# Designing a nanobody against a PaaI family thioesterase

The target is a PaaI family thioesterase, and the binder is a nanobody. All structures and changes in binding here are computed, not measured in the lab.

Target sequence: MNNLFENDDYCFVCGKSNPIGLKARIWNREGKALIDIKIPREYQGYRGVIHGGILSTLLDEAMIYAASSISAKAVTAKIEVKFLKPVLCEREIVVMGEVVKKKKNWVIAEGRIQYKGEKEDLCKGQALIKIWEA

Starting design: QVQLQESGGGVVGPGGSLRLACAFSGRTDDIDLMAWFRQTPGEERDFVAAINDAGTFTSYGDFVEGRFTITRDNAKNTVNLQMNFLKPEDTADYYCAAIRLFEGGREEYYWGQGTQVTVSS

This is the structural model for those sequences.
């Protein structure tokens, strides 16, 4: 398992070298993560609305970054997403991740998406994340 | 550029409380997080707390242990740190910071001048 989970700079969400990457601006510390991002219409599902799979990817990334701030290695084993309201393309959004429970080999993390500057949750996520030391 | 001014530091006894304030002004439209750090002589700055523009994201250093609360008042352009149950170990210079985030994980920090907190034992 450890040999199969190597980071490079090609991550779809955060990798600077990925030519189709999402250009996420990410901060993580102490079991929490914040992603600031604007999703262009090229990633829409229905007209002008961010594809639900892209929202799921963003929630997964935020929860993984939260876990990675308190463990050397982390991989998502299960993700659950609730889509509460449509999220429009071309609007700045924030994606927040938080470790809510930690055990030796796993964490439970939660995630939320809001428009930047607003307080309403547009999507929520929960993940079971396997952790280990390198 | 963003300008930051801390206030509210002082001397308290163990178990006491202080409320720090950081007034921010100037260029603020691209600031992603406001934060507090602290520093003792000869040490690197330690992360204390952070808060986003809407106040819906907060993060705290482990040593805070629920004793401090960061809040933000966008009408007054202030960020506050309520510090309760202070210990001698909390003695430090406390710095307000504004953080800009860039793609690729790059962070840019703008710092205030600091305010001294002394918890006398």
């Amino acid at each position: 398992m450890n040999n199969l989970f190597e980071n490079d700079d090609y991550c779809f969400v955060c990798g600077k070298s990925n030519p189709i990457g999402l250009k996420a601006r990410i901060w993580n510390r102490e079991g929490k993560a914040l992603i600031d991002i604007k999703i262009p219409r090229e990633y829409q599902g229905y007209r002008g609305v961010i594809h639900g799979g892209i929202l799921s990817t963003l929630l997964d990334e935020a929860m993984i970054y939260a876990a990675s701030s308190i463990s050397a290695k982390a991989v998502t084993a299960k993700i659950e997403v609730k889509f509460l309201k449509p999220v429009l393309c071309e609007r700045e959004i924030v994606v927040m991740g938080e470790v809510v429970k930690k055990k030796k080999n796993w964490v439970i993390a939660e995630g939320r998406i809001q428009y930047k500057g607003e307080k309403e949750d547009l999507c929520k996520g929960q993940a079971l994340i396997k952790i280990w030391e390198a | 550029q963003v300008q930051l001014q801390e206030s509210g530091g002082g001397v308290v006894g163990p178990g006491g409380s202080l409320r720090l304030a950081c007034a921010f002004s100037g260029r603020t439209d691209d600031i992603d997080l406001m934060a507090w750090f602290r520093q003792t002589p000869g040490e690197e700055r330690d992360f204390v707390a952070a808060i986003n523009d809407a106040g819906t994201f907060t993060s705290y250093g482990d040593f805070v242990e629920g004793r401090f609360t960061i809040t933000r008042d966008n009408a007054k352009n202030t960020v506050n740190l309520q510090m309760n149950f202070l210990k001698p170990e909390d003695t430090a210079d406390y710095y307000c910071a504004a953080i800009r985030l860039f793609e690729g994980g790059r962070e840019e920090y703008y710092w205030g001048q600091g305010t001294q907190v002394t918890v006398s034992s």

Numbering is sequential along each chain, with no antibody scheme, and swaps are always in the binder.

The starting design sits on the target's strands, with L33, F47, A50, F57, S59, L101 and E107 gathered around target W27. Binder D32 forms salt bridges with target R25 and K116, while binder T56 hydrogen-bonds to target R112 and Q114. This is the first working design, and each variant is built from and compared with the working design of the moment.

## Variant 1

Problem: Would you expect D32->R, L33->W and L101->S to help the binder engage the target?

Solution: No, they are predicted to hinder it severely, and no reliable pose emerges. Arginine may be repelled by D32's former partners, target R25 and K116. Both leucines against target W27 also go, one for a bulky ring and one for a small polar group.

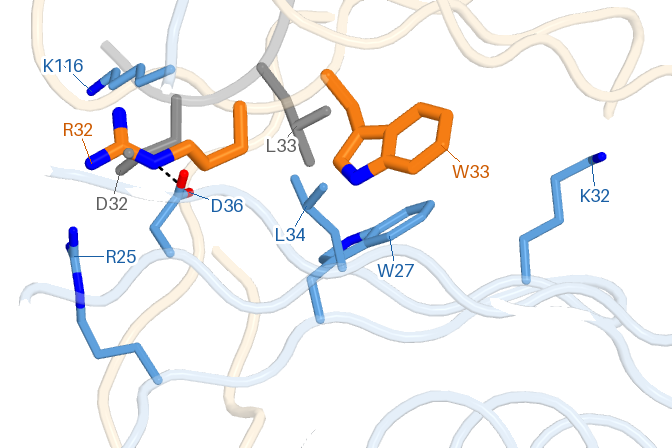
D32->R and L33->W near target R25, W27 and K116, with old side chains gray, new ones orange and target residues blue. The close-ups each come from a single predicted structure, whose polar contacts are dashed; the text follows the consensus of the predictions, so the two can differ.

## Variant 2

Problem: Will L33->E, L101->Y and F102->V let the binder engage more strongly?

Solution: No, far less strongly by prediction, and its placement is uncertain. F102 only grazes the target, so likelier causes are a charge beside hydrophobic target W27 and L34, or tyrosine's bulk at 101.

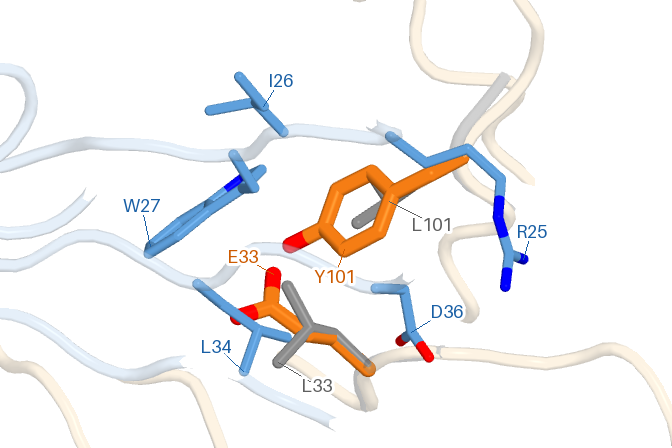
L101->Y and L33->E, laid onto the earlier pose, near target W27 and L34.

## Variant 3

Problem: What are F57->I, T58->W and Y109->I likely to do to binding?

Solution: The prediction is a sharp drop. The pose changes, with W58 taking over F57's contacts with target W27, K32, A33 and L34. I57 merely brushes target L34, and I109 has no steady partner. A ring one position along apparently cannot stand in for F57.

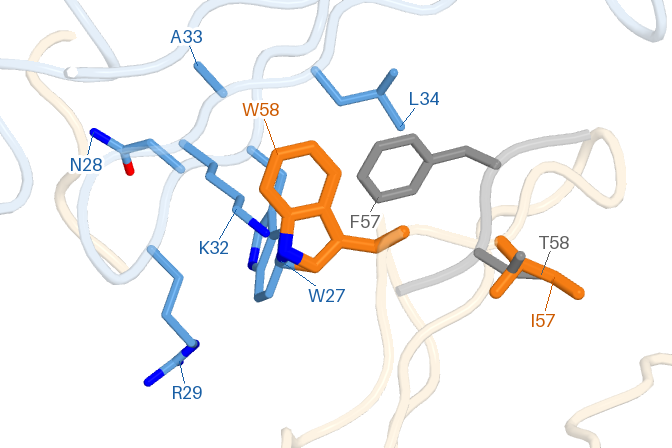
F57->I and T58->W near target W27, K32 and L34, with the old binder laid onto the new pose.

## Variant 4

Problem: Which bin fits F102->R, E103->G and G104->A: stronger binder, weaker binder or no change?

Solution: A predicted stronger binder, which becomes the working design. G103 trades glutamate's contact with target K23 for a backbone hydrogen bond to target I26. A104 makes another to target A24 and nestles against target C14, I26 and Y65, where glycine made only glancing contacts. R102, like F102, stays peripheral. Small residues plausibly let CDR3 lie along the strand, though no swap is tested alone.

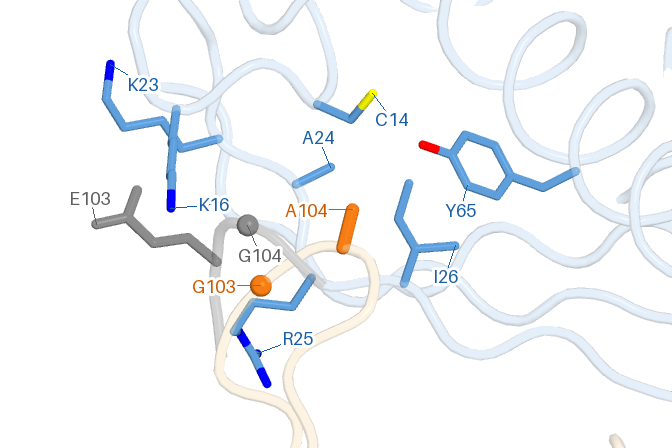
G104->A and E103->G near target C14, A24, I26 and Y65.

## Variant 5

Problem: Should L33->M, D53->H and S59->Y help engagement?

Solution: No, they should hinder it greatly, and the prediction offers no trustworthy pose. S59 lies against target W27 and hydrogen-bonds to target R29's backbone, a spot tyrosine may overfill. Methionine could also fit target W27 and L34 less well than leucine.

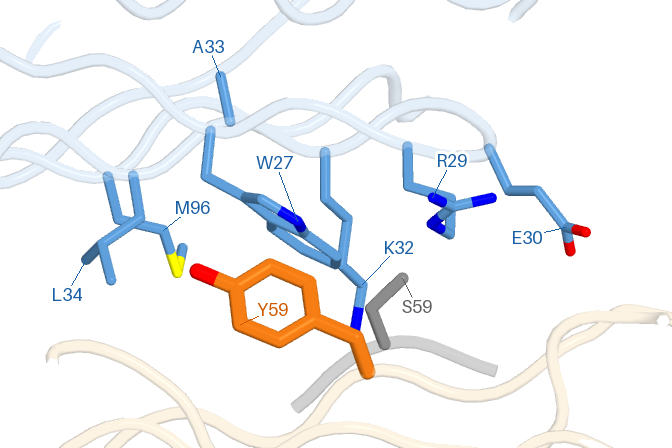
S59->Y near target W27, R29 and K32.

## Variant 6

Problem: Will D53->L, A54->V and L101->F strengthen engagement?

Solution: No, predicted engagement is much weaker, with no settled pose. In the working design, L101 rests against target R25 and W27, and A54 against target G117. Larger replacements may crowd both sites.

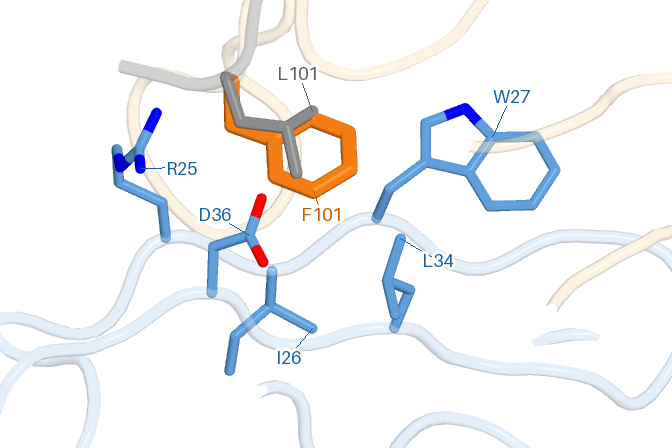
L101->F near target R25 and W27.

## Variant 7

Problem: What is the likely effect of A50->P, T58->S and Y109->T?

Solution: They are expected to diminish binding. P50 still meets target W27, S58 keeps the backbone hydrogen bond to target K32, and T109 loses only faint contacts. Elsewhere, although L101 gains target I26, S59 and E107 leave target W27, and S59 loses its bond to target R29. Proline may distort CDR2.

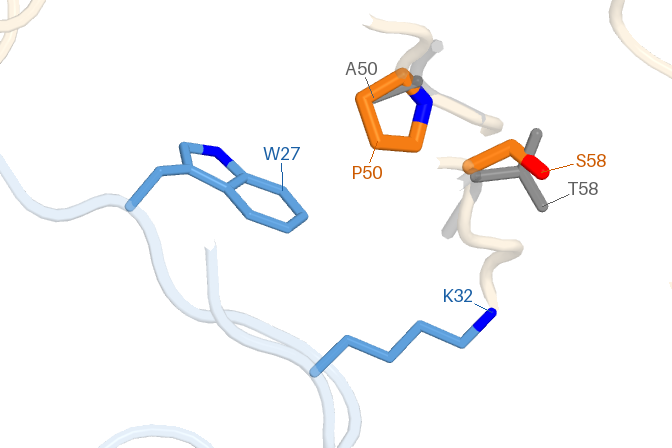
A50->P and T58->S near target W27 and K32.

## Variant 8

Problem: Do T58->E, L101->D and E107->Y give a stronger binder, a weaker one or no change?

Solution: A much weaker predicted binder, without a dependable pose. Aspartate at 101 offers target W27 little hydrophobic surface and may be repelled by nearby target D36. The other swaps alter residues touching target K32 and W27.

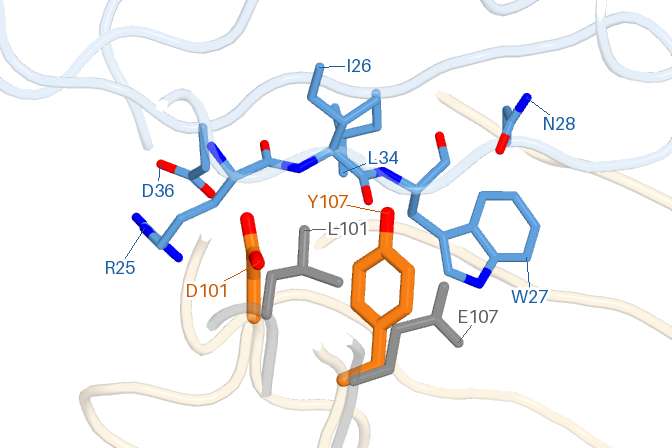
L101->D and E107->Y, laid onto the earlier pose, near target W27 and D36.

## Variant 9

Problem: Would you expect L33->T, F57->I and L101->Q to help?

Solution: No, they are predicted to hinder engagement badly, leaving the pose unresolved. All three original residues touch target W27. Making two polar and removing the ring of the third probably erodes the hydrophobic center.

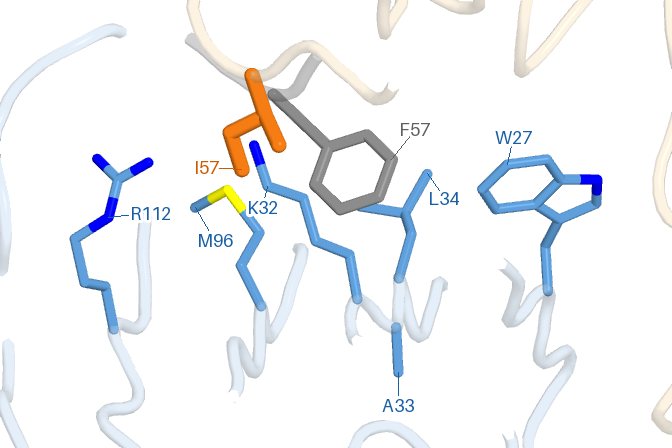
F57->I, laid onto the earlier pose, near target W27, L34 and M96.

## Variant 10

Problem: Will S59->R, R102->K and G103->R make engagement stronger?

Solution: No, far weaker by prediction, with no convincing placement. Long, positive arginine may suit neither serine's spot near target R29 and K32 nor glycine's close approach to target I26.

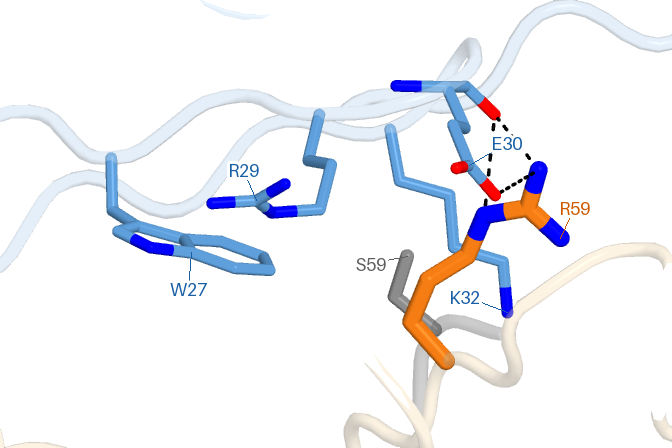
S59->R near target W27, R29 and K32.

## Variant 11

Problem: What are T56->N, T58->Q and S59->E likely to do?

Solution: Predicted binding falls steeply, and the pose is in doubt. The originals hydrogen-bond to target R112, Q114, K32 and R29. The replacements are polar too, but their greater reach may spoil that geometry.

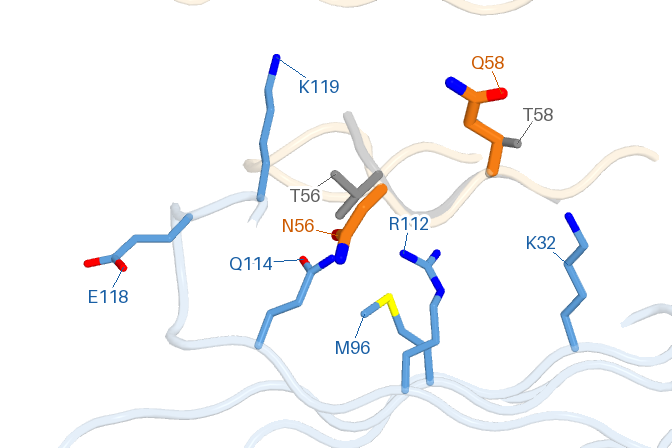
T56->N and T58->Q, laid onto the earlier pose, near target K32, R112 and Q114.

## Variant 12

Problem: Where do A54->E, I99->L and L101->Y belong: stronger, weaker or unchanged?

Solution: Much weaker in prediction, with no reliable pose. I99 only skims target W27, so the likelier trouble is added bulk at 101, beside target R25 and W27, or at 54, beside target G117.

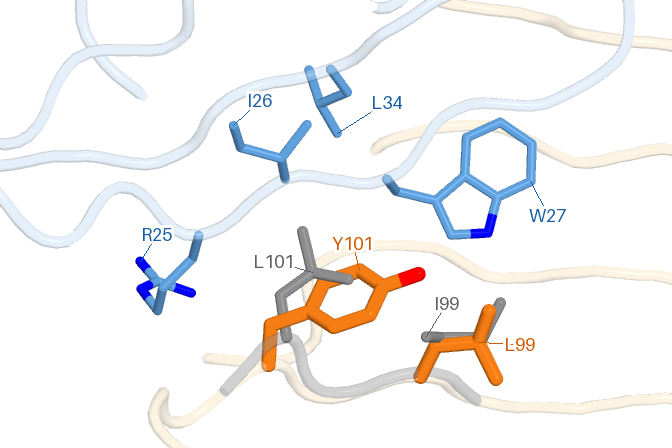
L101->Y and I99->L, laid onto the earlier pose, near target R25 and W27.

## Variant 13

Problem: Would you expect D30->S, R100->V and Y109->I to aid engagement?

Solution: Yes, they are predicted to help, and this becomes the working design. The contacts do not explain why. Positions 30 and 100 have no steady partner before or after, I109 loses tyrosine's faint contact with target W27 and R29, and E107 leaves target W27. Y109->I also appears in variant 3, so it guarantees no gain.

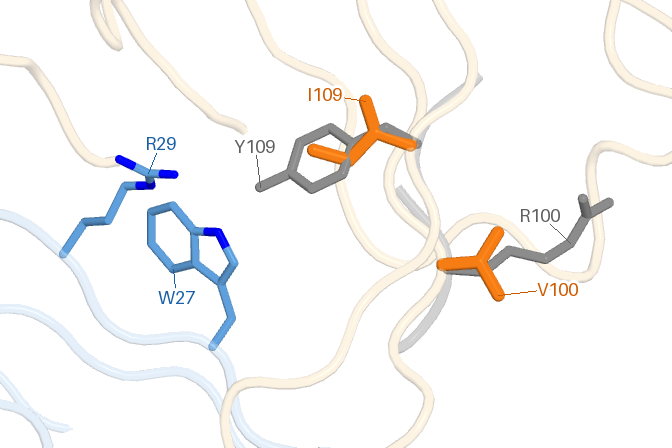
Y109->I and R100->V, shown with target W27 and R29.

## Variant 14

Problem: Will T56->K, F57->L and S59->K let the binder engage more strongly?

Solution: No, the prediction is far weaker and the placement uncertain. The lysines may face repulsion from target R112, K119 and K32, while leucine probably cannot match F57's span from target W27 to M96.

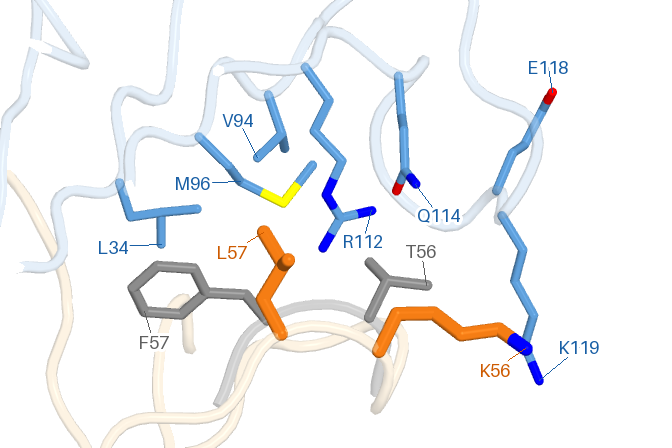
F57->L and T56->K, laid onto the earlier pose, near target M96, R112 and K119.

## Variant 15

Problem: What are F57->L, S59->N and G103->T likely to do to binding?

Solution: They are expected to diminish it greatly, and no firm pose appears. F57's ring is lost again, this time without added charge. Asparagine may also crowd target W27 and K32, and branched threonine may hamper the backbone bond to target I26.

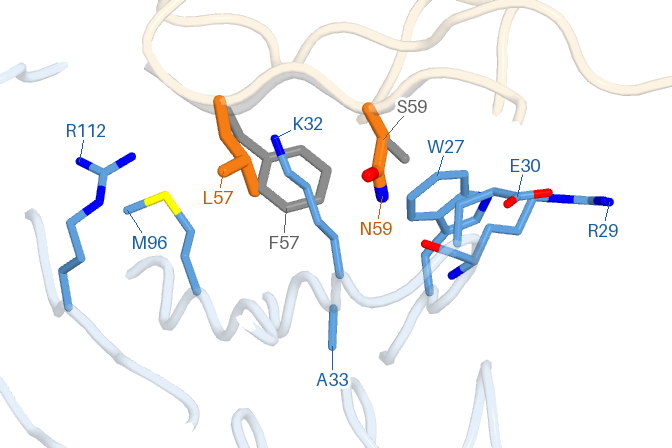
F57->L and S59->N, laid onto the earlier pose, near target W27, K32 and M96.

## Variant 16

Problem: Which bin takes D32->E, T56->V and I99->V: stronger, weaker or unchanged?

Solution: Far weaker by prediction, with an unresolved pose, although each swap looks mild. Valine has threonine's shape but no hydroxyl to bond with target Q114. Glutamate's extra length may misplace the charge between target R25 and K116.

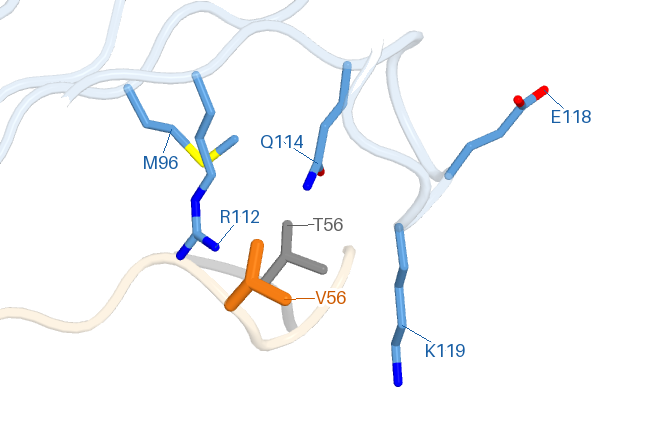
T56->V near target R112, Q114 and K119.

## Variant 17

Problem: Should D32->E, A54->E and R102->K help the binder engage?

Solution: No, they are predicted to hinder it greatly. E32 keeps only the salt bridge to target R25, while E54 pairs with target K116. K102 has no steady partner, and A104 gains contact with target C14. T56 loses its hydrogen bonds to target R112 and Q114, which the new contacts apparently cannot offset.

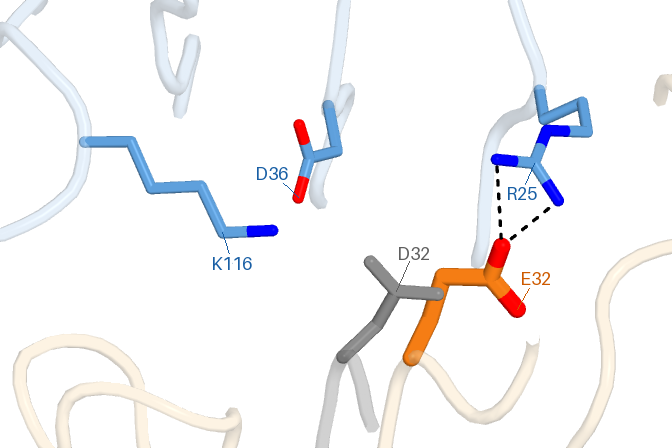
D32->E near target R25, D36 and K116.

## Variant 18

Problem: Will S59->A, I99->L and L101->W strengthen engagement?

Solution: No, predicted engagement is much weaker. A59 and L99 keep the old contacts. W101 reaches target D36 but loses the backbone bond to target R25. Binder E107 replaces D32 in the salt bridge with target R25, and G103 and A104 lose their contacts with target I26. The large ring may push CDR3 off the strand.

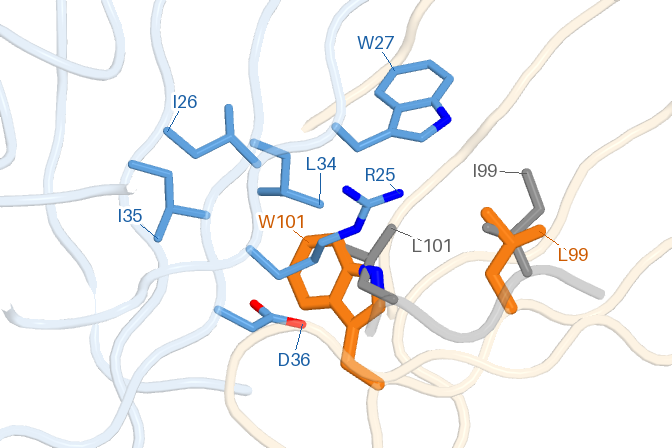
L101->W and I99->L near target R25, I26, W27 and D36.

## What this target wants

The best design is variant 13, which carries D30->S, R100->V, F102->R, E103->G, G104->A and Y109->I. Its interface is predicted with confidence, and it is expected to bind better than the start.

Final design: QVQLQESGGGVVGPGGSLRLACAFSGRTDSIDLMAWFRQTPGEERDFVAAINDAGTFTSYGDFVEGRFTITRDNAKNTVNLQMNFLKPEDTADYYCAAIVLRGAGREEIYWGQGTQVTVSS

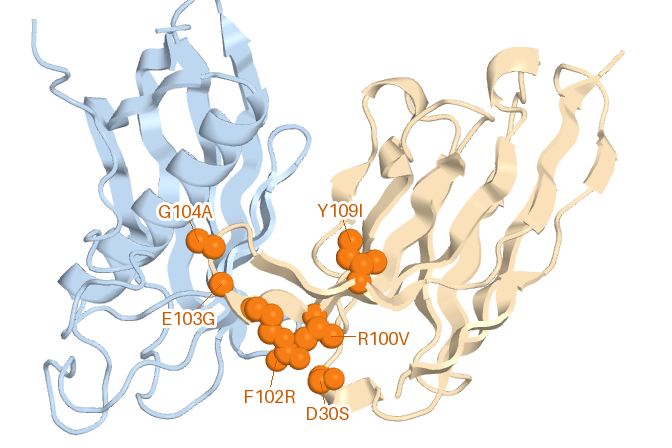
The final complex, with the target pale blue, the binder pale orange and side chains that differ from the start as orange spheres.

Because swaps come in threes, preferences at single positions are inferences. The predictions favor a hydrophobic cluster around target W27, with leucines at binder positions 33 and 101 and phenylalanine at 57, supported by F47 and small residues at 50 and 59. They favor aspartate at 32 to bridge target R25 and K116, alanine at 54 beside target G117, and threonine at 56 to hydrogen-bond with target R112 and Q114. In CDR3, they favor small residues: G103 and G105 bond to target I26's backbone, and A104 rests against target I26 and Y65.

The predictions argue against aromatic or polar replacements for L33 and L101, losing F57's ring, enlarging positions 59 or 103, and adding positive charge opposite the target's arginines and lysines.